The target is a DUF1798 family protein from Bacillaceae.

Target sequence: MENYEKLIKLTNMLKTFNNKCIGILEQRKELTHVEVDFYREVYPFANEVNKILDMWKTNAFQWINEQNPKYIYPLQIESTIENLQTLSVQVFYNEGKGKRLLNLHQSVDYLLNAMISELKEK

Starting minibinder sequence: PSPGEKRRKAREITREAAREVVEILAEPGGASRAEQLEFFEENLTIFRGLLRALAEAKAYRRGVEYTDEEYEEMVDAMVEIIRAELRKPD

The two are predicted to dock like this:
Amino acid sequence: MENYEKLIKLTNMLKTFNNKCIGILEQRKELTHVEVDFYREVYPFANEVNKILDMWKTNAFQWINEQNPKYIYPLQIESTIENLQTLSVQVFYNEGKGKRLLNLHQSVDYLLNAMISELKEK
Amino acid sequence: PSPGEKRRKAREITREAAREVVEILAEPGGASRAEQLEFFEENLTIFRGLLRALAEAKAYRRGVEYTDEEYEEMVDAMVEIIRAELRKPD
């Protein structure tokens, strides 16, 4: 029970980051002529996302090993990490090609919601 | 575009994106090339994402499309160009 409170908190933090990515994407649609400030905008956000992903990875793999949840597999964890890392940088540099990034967002959201459901069920 | 033209544009994109990131690494000032290289390597996942985003934008502006594999090859090459540049003496 307590071993998974941290995982639930980290997963919810990732849901928040994933939603922030879509917010950035929407904001950048209206700011296409404004240059991106890497050190003020991109790096701080992407670096924080990566730090949470590192902790989440460790805790998620431990959970899967210990509980063997029916619908959550290690490959989905790896894919979600890759997708959110991609989102955390590329949403700043969208030039009207937000469909692919929106699809990545939806995939991340789906996995994170599925994890929360599994964690709350048992 | 023809296969030859796509390859030529990929080389152009690769050199341009690598140069832009070298400039970004130098922007704060006061850091040696060795320190810039250390920062680049410590944050390689972020910089690979940046290089990919720049490559996609430059490809879009040129009217060319590349596969994920082709982009990965370009980003790999960009990383090596950046490493080589930052290993030079100040």
């Amino acid at each position: 029970m307590e071993n998974y409170e941290k995982l639930i908190k980290l997963t919810n933090m990732l849901k928040t980051f994933n939603n922030k990515c879509i917010g950035i994407l929407e904001q950048r649609k209206e700011l296409t002529h404004v240059e991106v400030d890497f050190y003020r905008e991109v790096y701080p956000f992407a670096n924080e996302v990566n730090k949470i992903l590192d902790m989440w990875k460790t805790n998620a793999f431990q959970w899967i090993n210990e509980q063997n949840p029916k619908y959550i597999y290690p490959l989905q964890i790896e894919s979600t990490i890759e997708n959110l890392q991609t989102l955390s940088v590329q949403v700043f540099y969208n030039e009207g090609k937000g469909k692919r990034l929106l699809n990545l967002h939806q995939s991340v959201d789906y996995l994170l919601n599925a994890m929360i459901s599994e964690l709350k069920e048992k | 575009p023809s296969p030859g033209e796509k390859r030529r544009k990929a080389r152009e994109i690769t050199r341009e994106a690598a140069r832009e990131v070298v400039e970004i690494l130098a922007e704060p000032g006061g850091a040696s090339r060795a320190e810039q290289l250390e920062f680049f390597e410590e944050n390689l996942t972020i910089f690979r994402g940046l290089l990919r985003a720049l490559a996609e934008a430059k490809a879009y502006r040129r009217g060319v499309e590349y596969t994920d594999e082709e982009y990965e090859e370009m980003v790999d090459a960009m990383v090596e160009i950046i490493r080589a540049e930052l290993r030079k003496p100040d």

Every structure and every change in binding described here is a computer prediction, and none has been measured.

Problem: The starting design is the current lead, and its Phe47, in helix 2, rests against the target's Phe38. Does a mutant with leucine in place of Phe47 retain less affinity?

Solution: No, it is predicted to retain about the same, and the lead stays. Leucine still meets Phe38, which suggests that an aromatic ring is dispensable here. Elsewhere, the binder's Ile24 loses a backbone hydrogen bond to the target's Tyr39, and its Ala57 loses touch with the target's Glu95, at no evident cost.

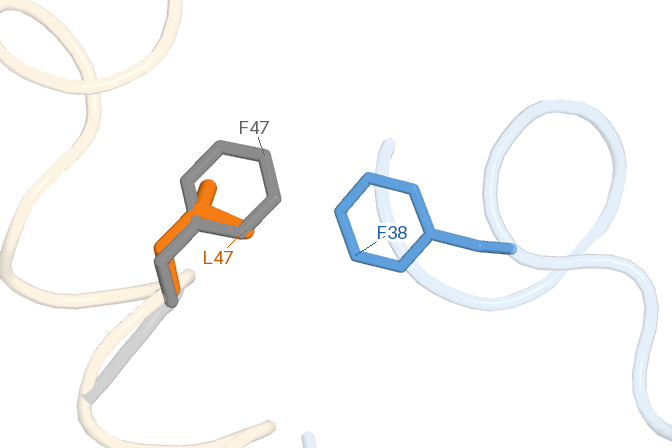
Leucine in place of Phe47 beside the target's Phe38, with the old side chain gray, the new one orange and target residues blue. These views use one predicted model apiece and draw its polar contacts as dashes; some don't hold up in repeat predictions, and the text doesn't count them.

Problem: The binder's Ile46, in helix 2, nestles among the target's Phe38, Tyr43, Ala46 and Asn47. Is histidine in place of Ile46 affinity-enhancing, affinity-reducing or affinity-neutral?

Solution: Strongly affinity-reducing, by prediction. Histidine keeps the target's Tyr43 and Ala46 and reaches its Asn50, but gives up Phe38 and Asn47. A flat, polar ring probably fills this largely hydrophobic site less well than a branched hydrocarbon.

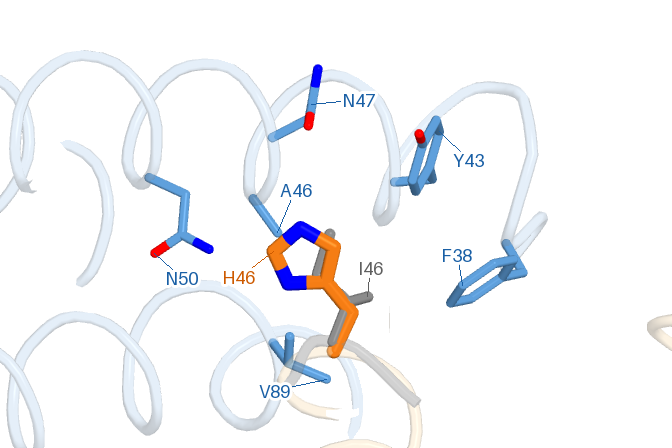
Histidine in place of Ile46, with the target's Phe38, Tyr43, Ala46, Asn47 and Asn50.

Problem: The binder's Ala53, in helix 2, lies against the target's Tyr93. Should we prioritize a mutant with methionine in place of Ala53?

Solution: No, predicted binding falls sharply. Methionine still touches Tyr93, but the salt bridge from the binder's Glu56 to the target's Arg100 disappears, as does the contact of Ala57 with the target's Glu95. The longer side chain may hold this stretch of helix away from the target.

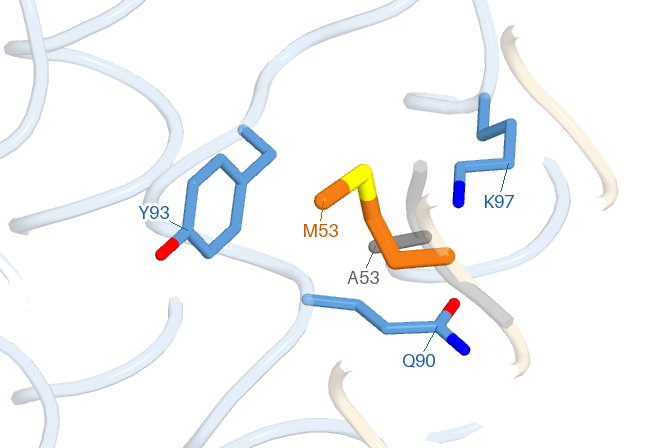
Methionine in place of Ala53, with the target's Gln90, Tyr93 and Lys97.

Problem: The binder's Arg52, in helix 2, only grazes the target's Gln90. Does glutamine in place of Arg52 leave less affinity than the current lead has?

Solution: No, predicted affinity is about the same, and the lead stays. Glutamine grazes Gln90 too, while the binder's Ala57 slips off the target's Glu95. The positive charge at this peripheral position seems to contribute little.

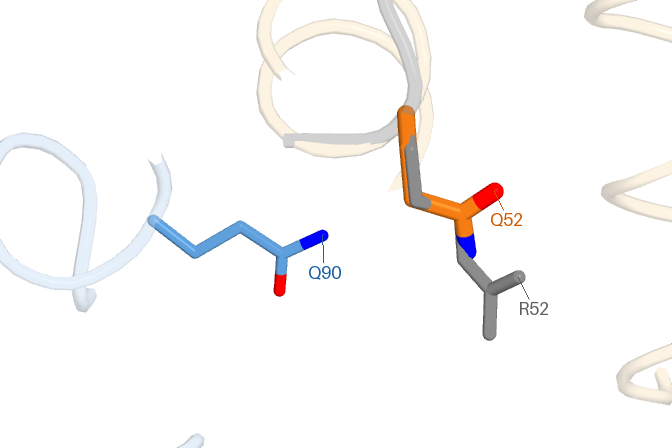
Glutamine in place of Arg52, beside the target's Gln90.

Problem: The binder's Leu50, in helix 2, contacts the rings of the target's Phe38 and Tyr93. How should we categorise asparagine in place of Leu50: enhancing, reducing or neutral?

Solution: It greatly reduces predicted affinity. Asparagine still touches Phe38 and forms a hydrogen bond to Tyr93, while the binder's Ala57 loses the target's Glu95. The new bond probably cannot repay the cost of taking an amide out of water and losing leucine's hydrophobic surface.

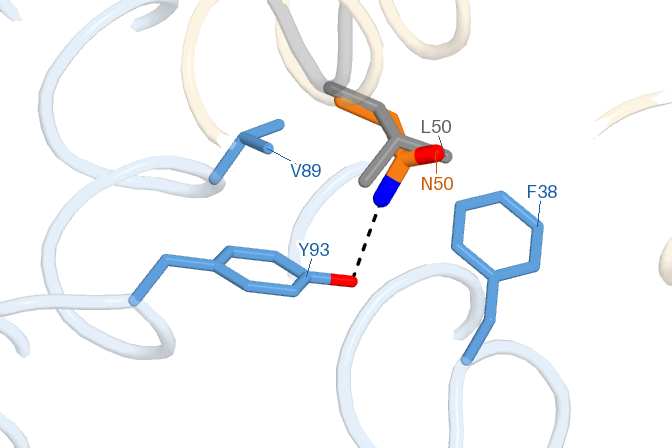
Asparagine in place of Leu50, with the target's Phe38, Val89 and Tyr93.

Problem: Consider the binder's Leu50 again, against the target's Phe38 and Tyr93. Does glutamate in place of Leu50 deserve priority?

Solution: No, binding is expected to fall steeply. No reliable bound arrangement emerges, so there are no new contacts to read. Burying a charge among aromatic rings is generally costly, and together with asparagine this points to a need for a nonpolar side chain.

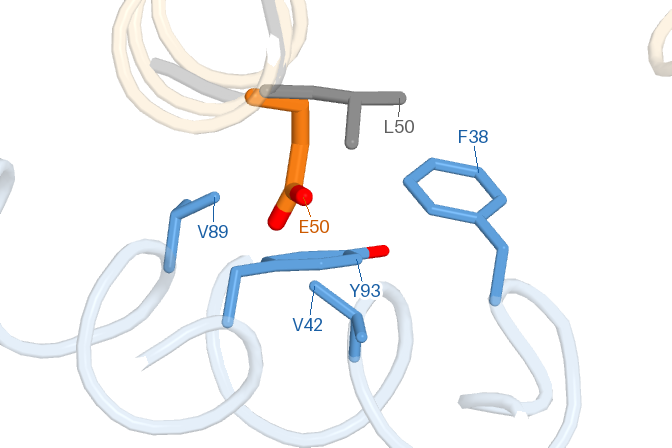
Glutamate in place of Leu50, laid onto the earlier design's pose, with the target's Phe38, Val42, Val89 and Tyr93.

Problem: The binder's Glu56, in helix 2, forms a salt bridge with the target's Arg100. Does the mutant with isoleucine in place of Glu56 retain less affinity?

Solution: Yes, far less in the prediction, and its placement on the target becomes uncertain. Isoleucine offers arginine neither a charge nor a hydrogen bond, so the lost pairing is the likely cause.

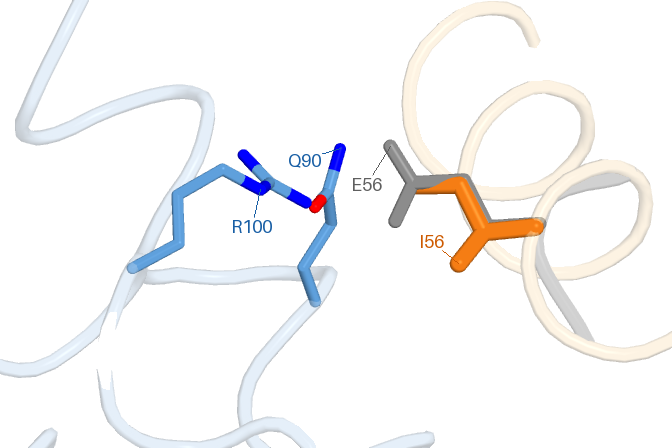
Isoleucine in place of Glu56, laid onto the earlier design's pose, with the target's Gln90 and Arg100.

Problem: The binder's Thr45, in helix 2, sits against the target's Gln85. Is tyrosine in place of Thr45 enhancing, reducing or neutral for affinity?

Solution: Affinity-reducing, as modelled. Tyrosine keeps Gln85, reaches the target's Asn50 and hydrogen-bonds to the backbone of the target's Ala46. These added contacts do not explain the decline, though a bulky ring may be awkward to fit here.

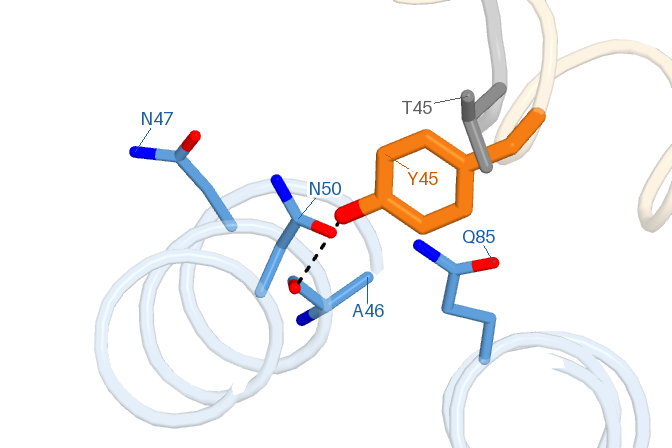
Tyrosine in place of Thr45, with the target's Ala46, Asn47, Asn50 and Gln85.

Problem: Return to the binder's Glu56 and its salt bridge with the target's Arg100. Should we prioritize aspartate in place of Glu56?

Solution: There is no particular reason to, since predicted binding is essentially unchanged, and the lead stays. Aspartate preserves the bridge and touches the target's Lys97, while the binder's Arg52 settles against the target's Gln90. Set beside isoleucine, this suggests that negative charge matters more than length.

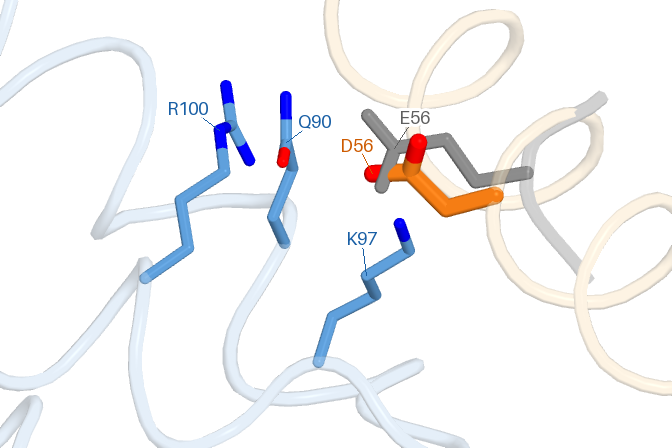
Aspartate in place of Glu56, with the target's Gln90, Lys97 and Arg100.

Problem: The binder's Pro28, in a loop, touches the target's Tyr39, while Ile46 and Leu50 cover the aromatic patch around the target's Phe38. Does a mutant with alanine in place of Pro28, valine in place of Ile46 and arginine in place of Leu50 retain less affinity?

Solution: Yes, it is predicted to retain much less, and no dependable complex appears. Arginine is a natural suspect, given the other polar residues tried at position 50, but alanine and valine also remove hydrophobic surface, and the effects cannot be separated.

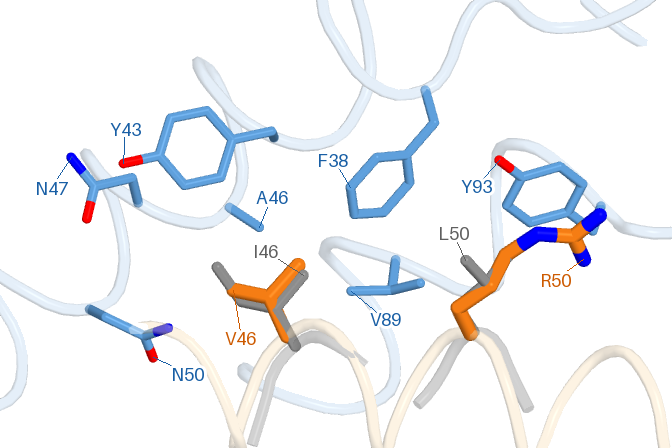
Valine in place of Ile46 and arginine in place of Leu50, with target residues including Phe38, Tyr43 and Tyr93.

Problem: In the binder's helix 2, Phe47 meets the target's Phe38, Gly49 skims its Val89 and Gln90, and Glu56 pairs with its Arg100. How should we categorise leucine in place of Phe47, proline in place of Gly49 and glutamine in place of Glu56, taken together?

Solution: As strongly reducing predicted affinity. The binder shifts, and its Thr45 leaves the target's Gln85. Leucine keeps Phe38, but neither proline nor glutamine holds a lasting contact. Since leucine alone is tolerated, suspicion falls on proline distorting the helix, on the missing negative charge, or on both.

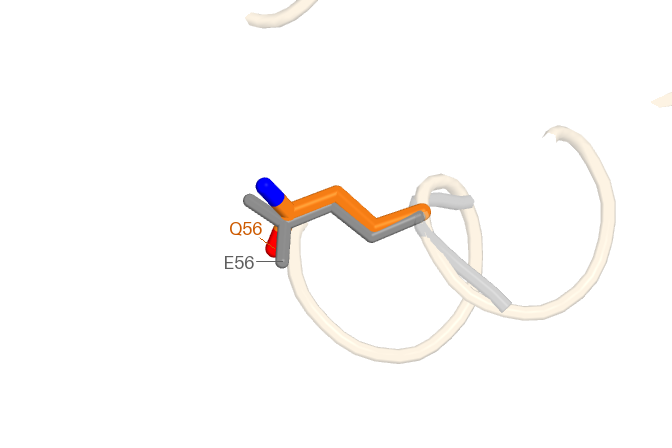
Glutamine in place of Glu56, with the old binder laid onto the new pose and no target residue near enough to draw.

Problem: The binder's Arg8 and Arg19, in helix 1, make no consistent contact with the target, and Tyr60, in helix 2, just brushes the target's Glu95. Should we prioritize alanine in place of both arginines, with phenylalanine in place of Tyr60?

Solution: Not particularly, as computed binding holds about level, and the lead stays. The alanines remain out of contact, and phenylalanine lightly touches the target's Glu95 and Gly96. These positions probably carry little of this interface.

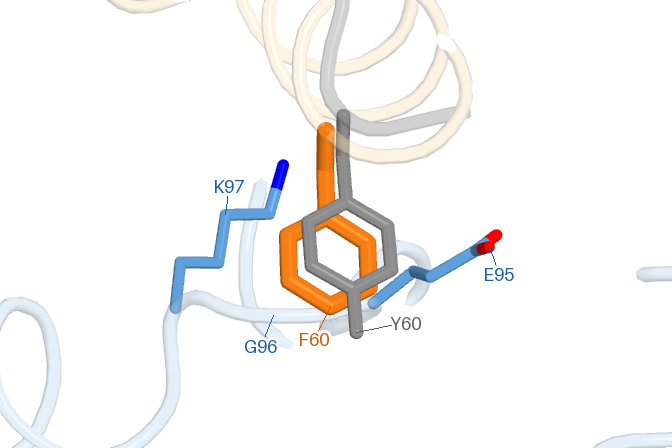
Phenylalanine in place of Tyr60, with the target's Glu95, Gly96 and Lys97.

Problem: The binder's Asn43, in helix 2, both leans on and hydrogen-bonds to the target's Tyr43. Does leucine in place of Asn43 leave less affinity?

Solution: Yes, far less by prediction. Leucine keeps the contact but cannot make the hydrogen bond, which is probably what this position supplies. The same exchange of amide and hydrocarbon that costs so much at binder position 50 is costly here in the opposite direction.

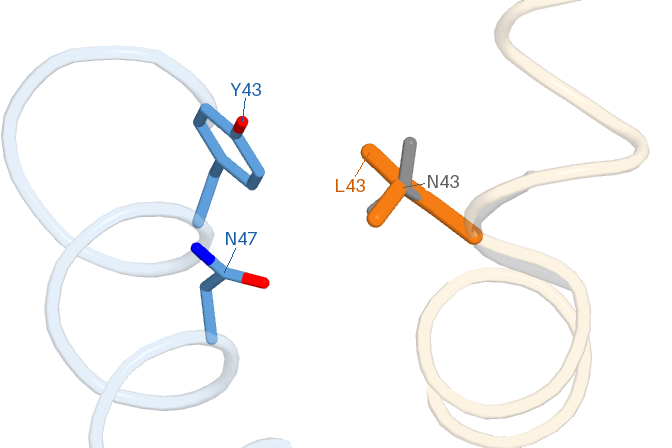
Leucine in place of Asn43, with the target's Tyr43 and Asn47.

Problem: The binder's Ile24, in helix 1, touches the target's Phe38 and Tyr39, with a backbone hydrogen bond to the latter. In helix 2, Phe39 meets the target's Tyr39 and Tyr43, and Ala57 its Glu95. Is valine in place of Ile24, with histidine in place of Phe39 and valine in place of Ala57, enhancing, reducing or neutral?

Solution: Heavily affinity-reducing in the prediction. The binder repositions: Val24 touches the target's Phe38, Tyr39 and Tyr43, His39 scarcely reaches Tyr43, and Val57 moves to the target's Gln90 and Tyr93. The binder's Glu20 and Glu27 gain contacts, but its Pro28 and Asn43 lose theirs. Disturbed packing around the aromatic rings is a plausible cause, though no single substitution can be blamed.

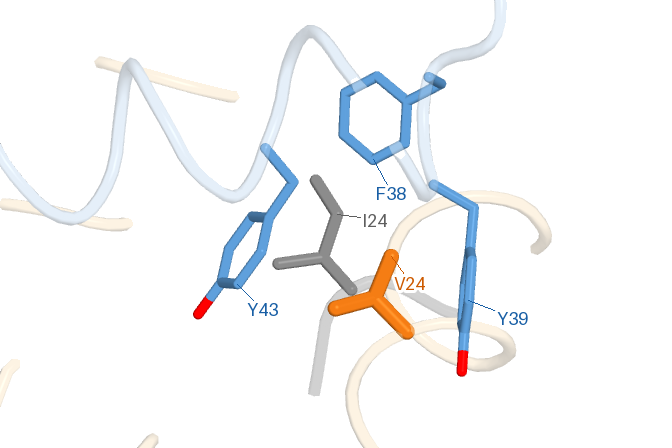
Valine in place of Ile24, with the old binder laid onto the new pose, beside the target's Phe38, Tyr39 and Tyr43.

Problem: Take the binder's Arg52 again, in glancing contact with the target's Gln90. Is leucine in place of Arg52 worth prioritizing?

Solution: There is no special reason, because predicted binding hardly moves, and the lead stays. Leucine sits more firmly against Gln90, while the binder's Ala57 loses the target's Glu95. With arginine, glutamine and leucine all comparable, this position appears permissive.

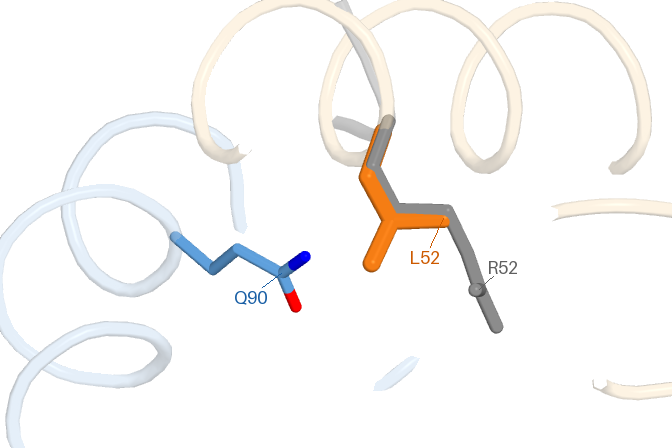
Leucine in place of Arg52, beside the target's Gln90.

Problem: The binder's Ala53 faces the target's Tyr93. Does a mutant with tyrosine in place of Ala53 retain less affinity than the current lead?

Solution: Yes, it is predicted to retain less. The new ring touches Tyr93 and the target's Glu95, to which it also hydrogen-bonds, while the binder's Ala57 loses Glu95. As with methionine, space seems limited, although the hydrogen bond may help explain why tyrosine costs less.

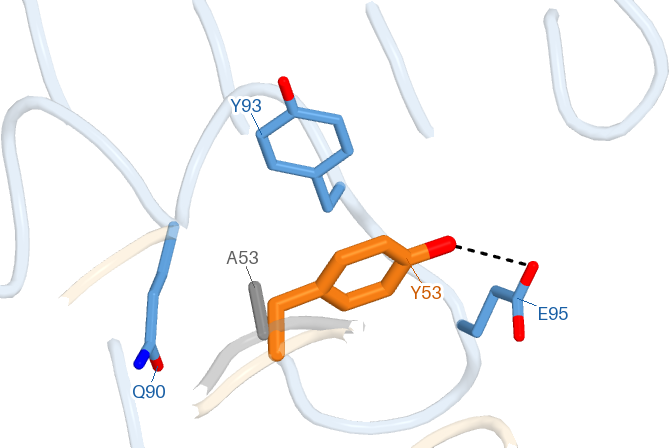
Tyrosine in place of Ala53, with the target's Gln90, Tyr93 and Glu95.

Problem: The binder's Gly49, in helix 2, makes only faint contact with the target's Val89 and Gln90. Is asparagine in place of Gly49 enhancing, reducing or neutral?

Solution: Affinity-enhancing, as computed, and this mutant becomes the current lead. Asparagine rests against Val89 and hydrogen-bonds to Gln90. It probably fills space that glycine leaves empty, while giving the target's amide a polar partner.

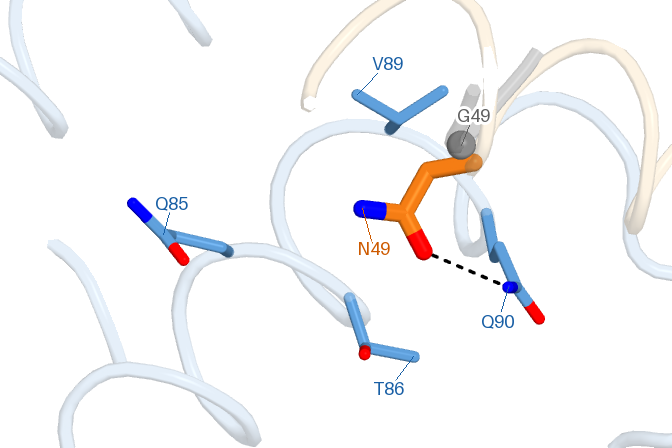
Asparagine in place of Gly49, with the target's Gln85, Thr86, Val89 and Gln90.

Problem: In the current lead, which carries Asn49, Ala53 touches the target's Gln90 and Tyr93, Ala57 touches its Glu95, and Met78, in helix 3, has no stable target contact. Should we prioritize glycine in place of Ala53, lysine in place of Ala57 and alanine in place of Met78, all together?

Solution: Yes, predicted binding rises, and all three substitutions join the current lead. Lysine lies along Glu95 and forms a salt bridge with it, glycine only skims Gln90 and Tyr93, and Ala78 stays out of contact. The binder's Asn49 gains a hydrogen bond to the backbone of the target's Gln85, and its Arg52 closes on Gln90. The charge pair may help, and glycine may allow a closer approach, but neither is tested alone.

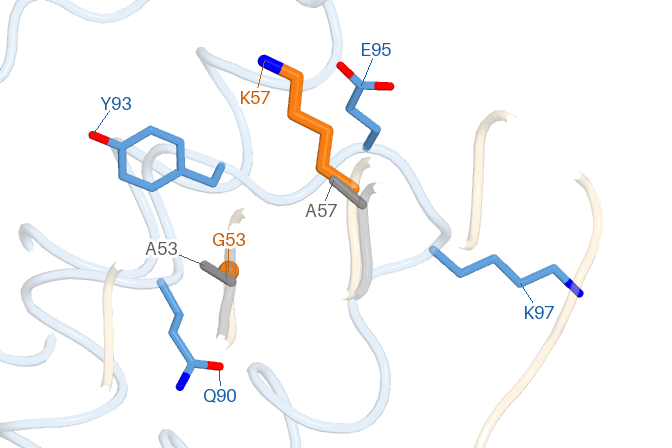
Glycine in place of Ala53 and lysine in place of Ala57, with the target's Gln90, Tyr93, Glu95 and Lys97.

Problem: The current lead's Ile24 touches the target's Phe38 and Tyr39, with a backbone hydrogen bond to Tyr39. Its Pro28 also meets Tyr39, and its Ile46 meets the target's Phe38, Tyr43 and Ala46. Does a mutant with leucine in place of Ile24, tryptophan in place of Pro28 and glutamate in place of Ile46 retain less affinity?

Solution: Yes, far less is predicted, and no trustworthy binding position is found. A charge at the hydrophobic site of Ile46 is a likely cause, in keeping with the histidine result, though the other substitutions may contribute.

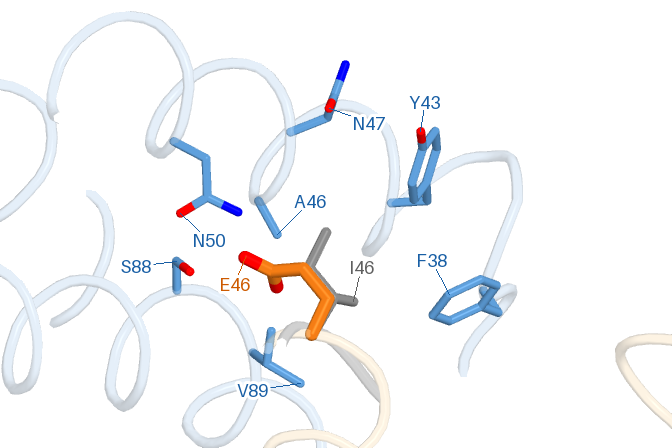
Glutamate in place of Ile46, laid onto the earlier design's pose, with target residues including Phe38, Tyr43 and Ala46.

The best design overall carries asparagine in place of Gly49, glycine in place of Ala53, lysine in place of Ala57 and alanine in place of Met78. It is predicted to bind better than the starting design, and its interface is modelled with confidence.

Final sequence: PSPGEKRRKAREITREAAREVVEILAEPGGASRAEQLEFFEENLTIFRNLLRGLAEKKAYRRGVEYTDEEYEEMVDAAVEIIRAELRKPD

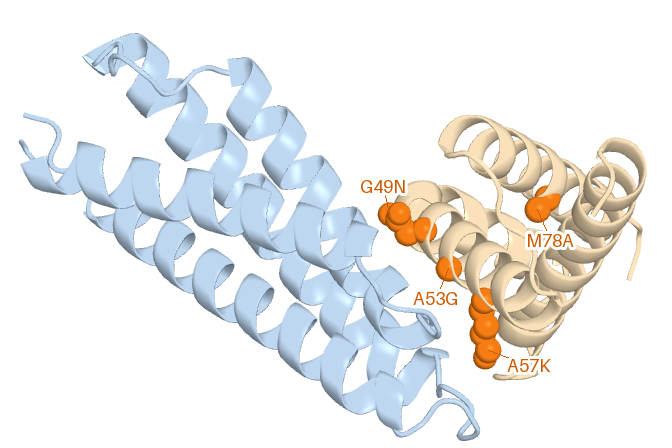
The final complex, with the target pale blue, the binder pale orange and the side chains that differ from the start as orange spheres.

The predictions favor a binder that covers the target's Phe38, Tyr39, Tyr43 and Tyr93 with hydrophobic side chains. The binder's Ile46 and Leu50 are central, supported by Ile24, Pro28, Phe39 and either phenylalanine or leucine at 47. Around them, the predictions favor polar residues with specific partners: Asn43 for the target's Tyr43, Asn49 for its Gln90 and Gln85 backbone, and glutamate or aspartate at 56 for its Arg100. Lysine at 57 for the target's Glu95 is favored too, though only as part of a combination.

Binder position 52 tolerates variety, while 53 appears to suit a small residue. The predictions argue against polar or charged side chains at binder positions 46 and 50, bulk at 45 and 53, and hydrocarbons in place of the polar residues at 43 and 56.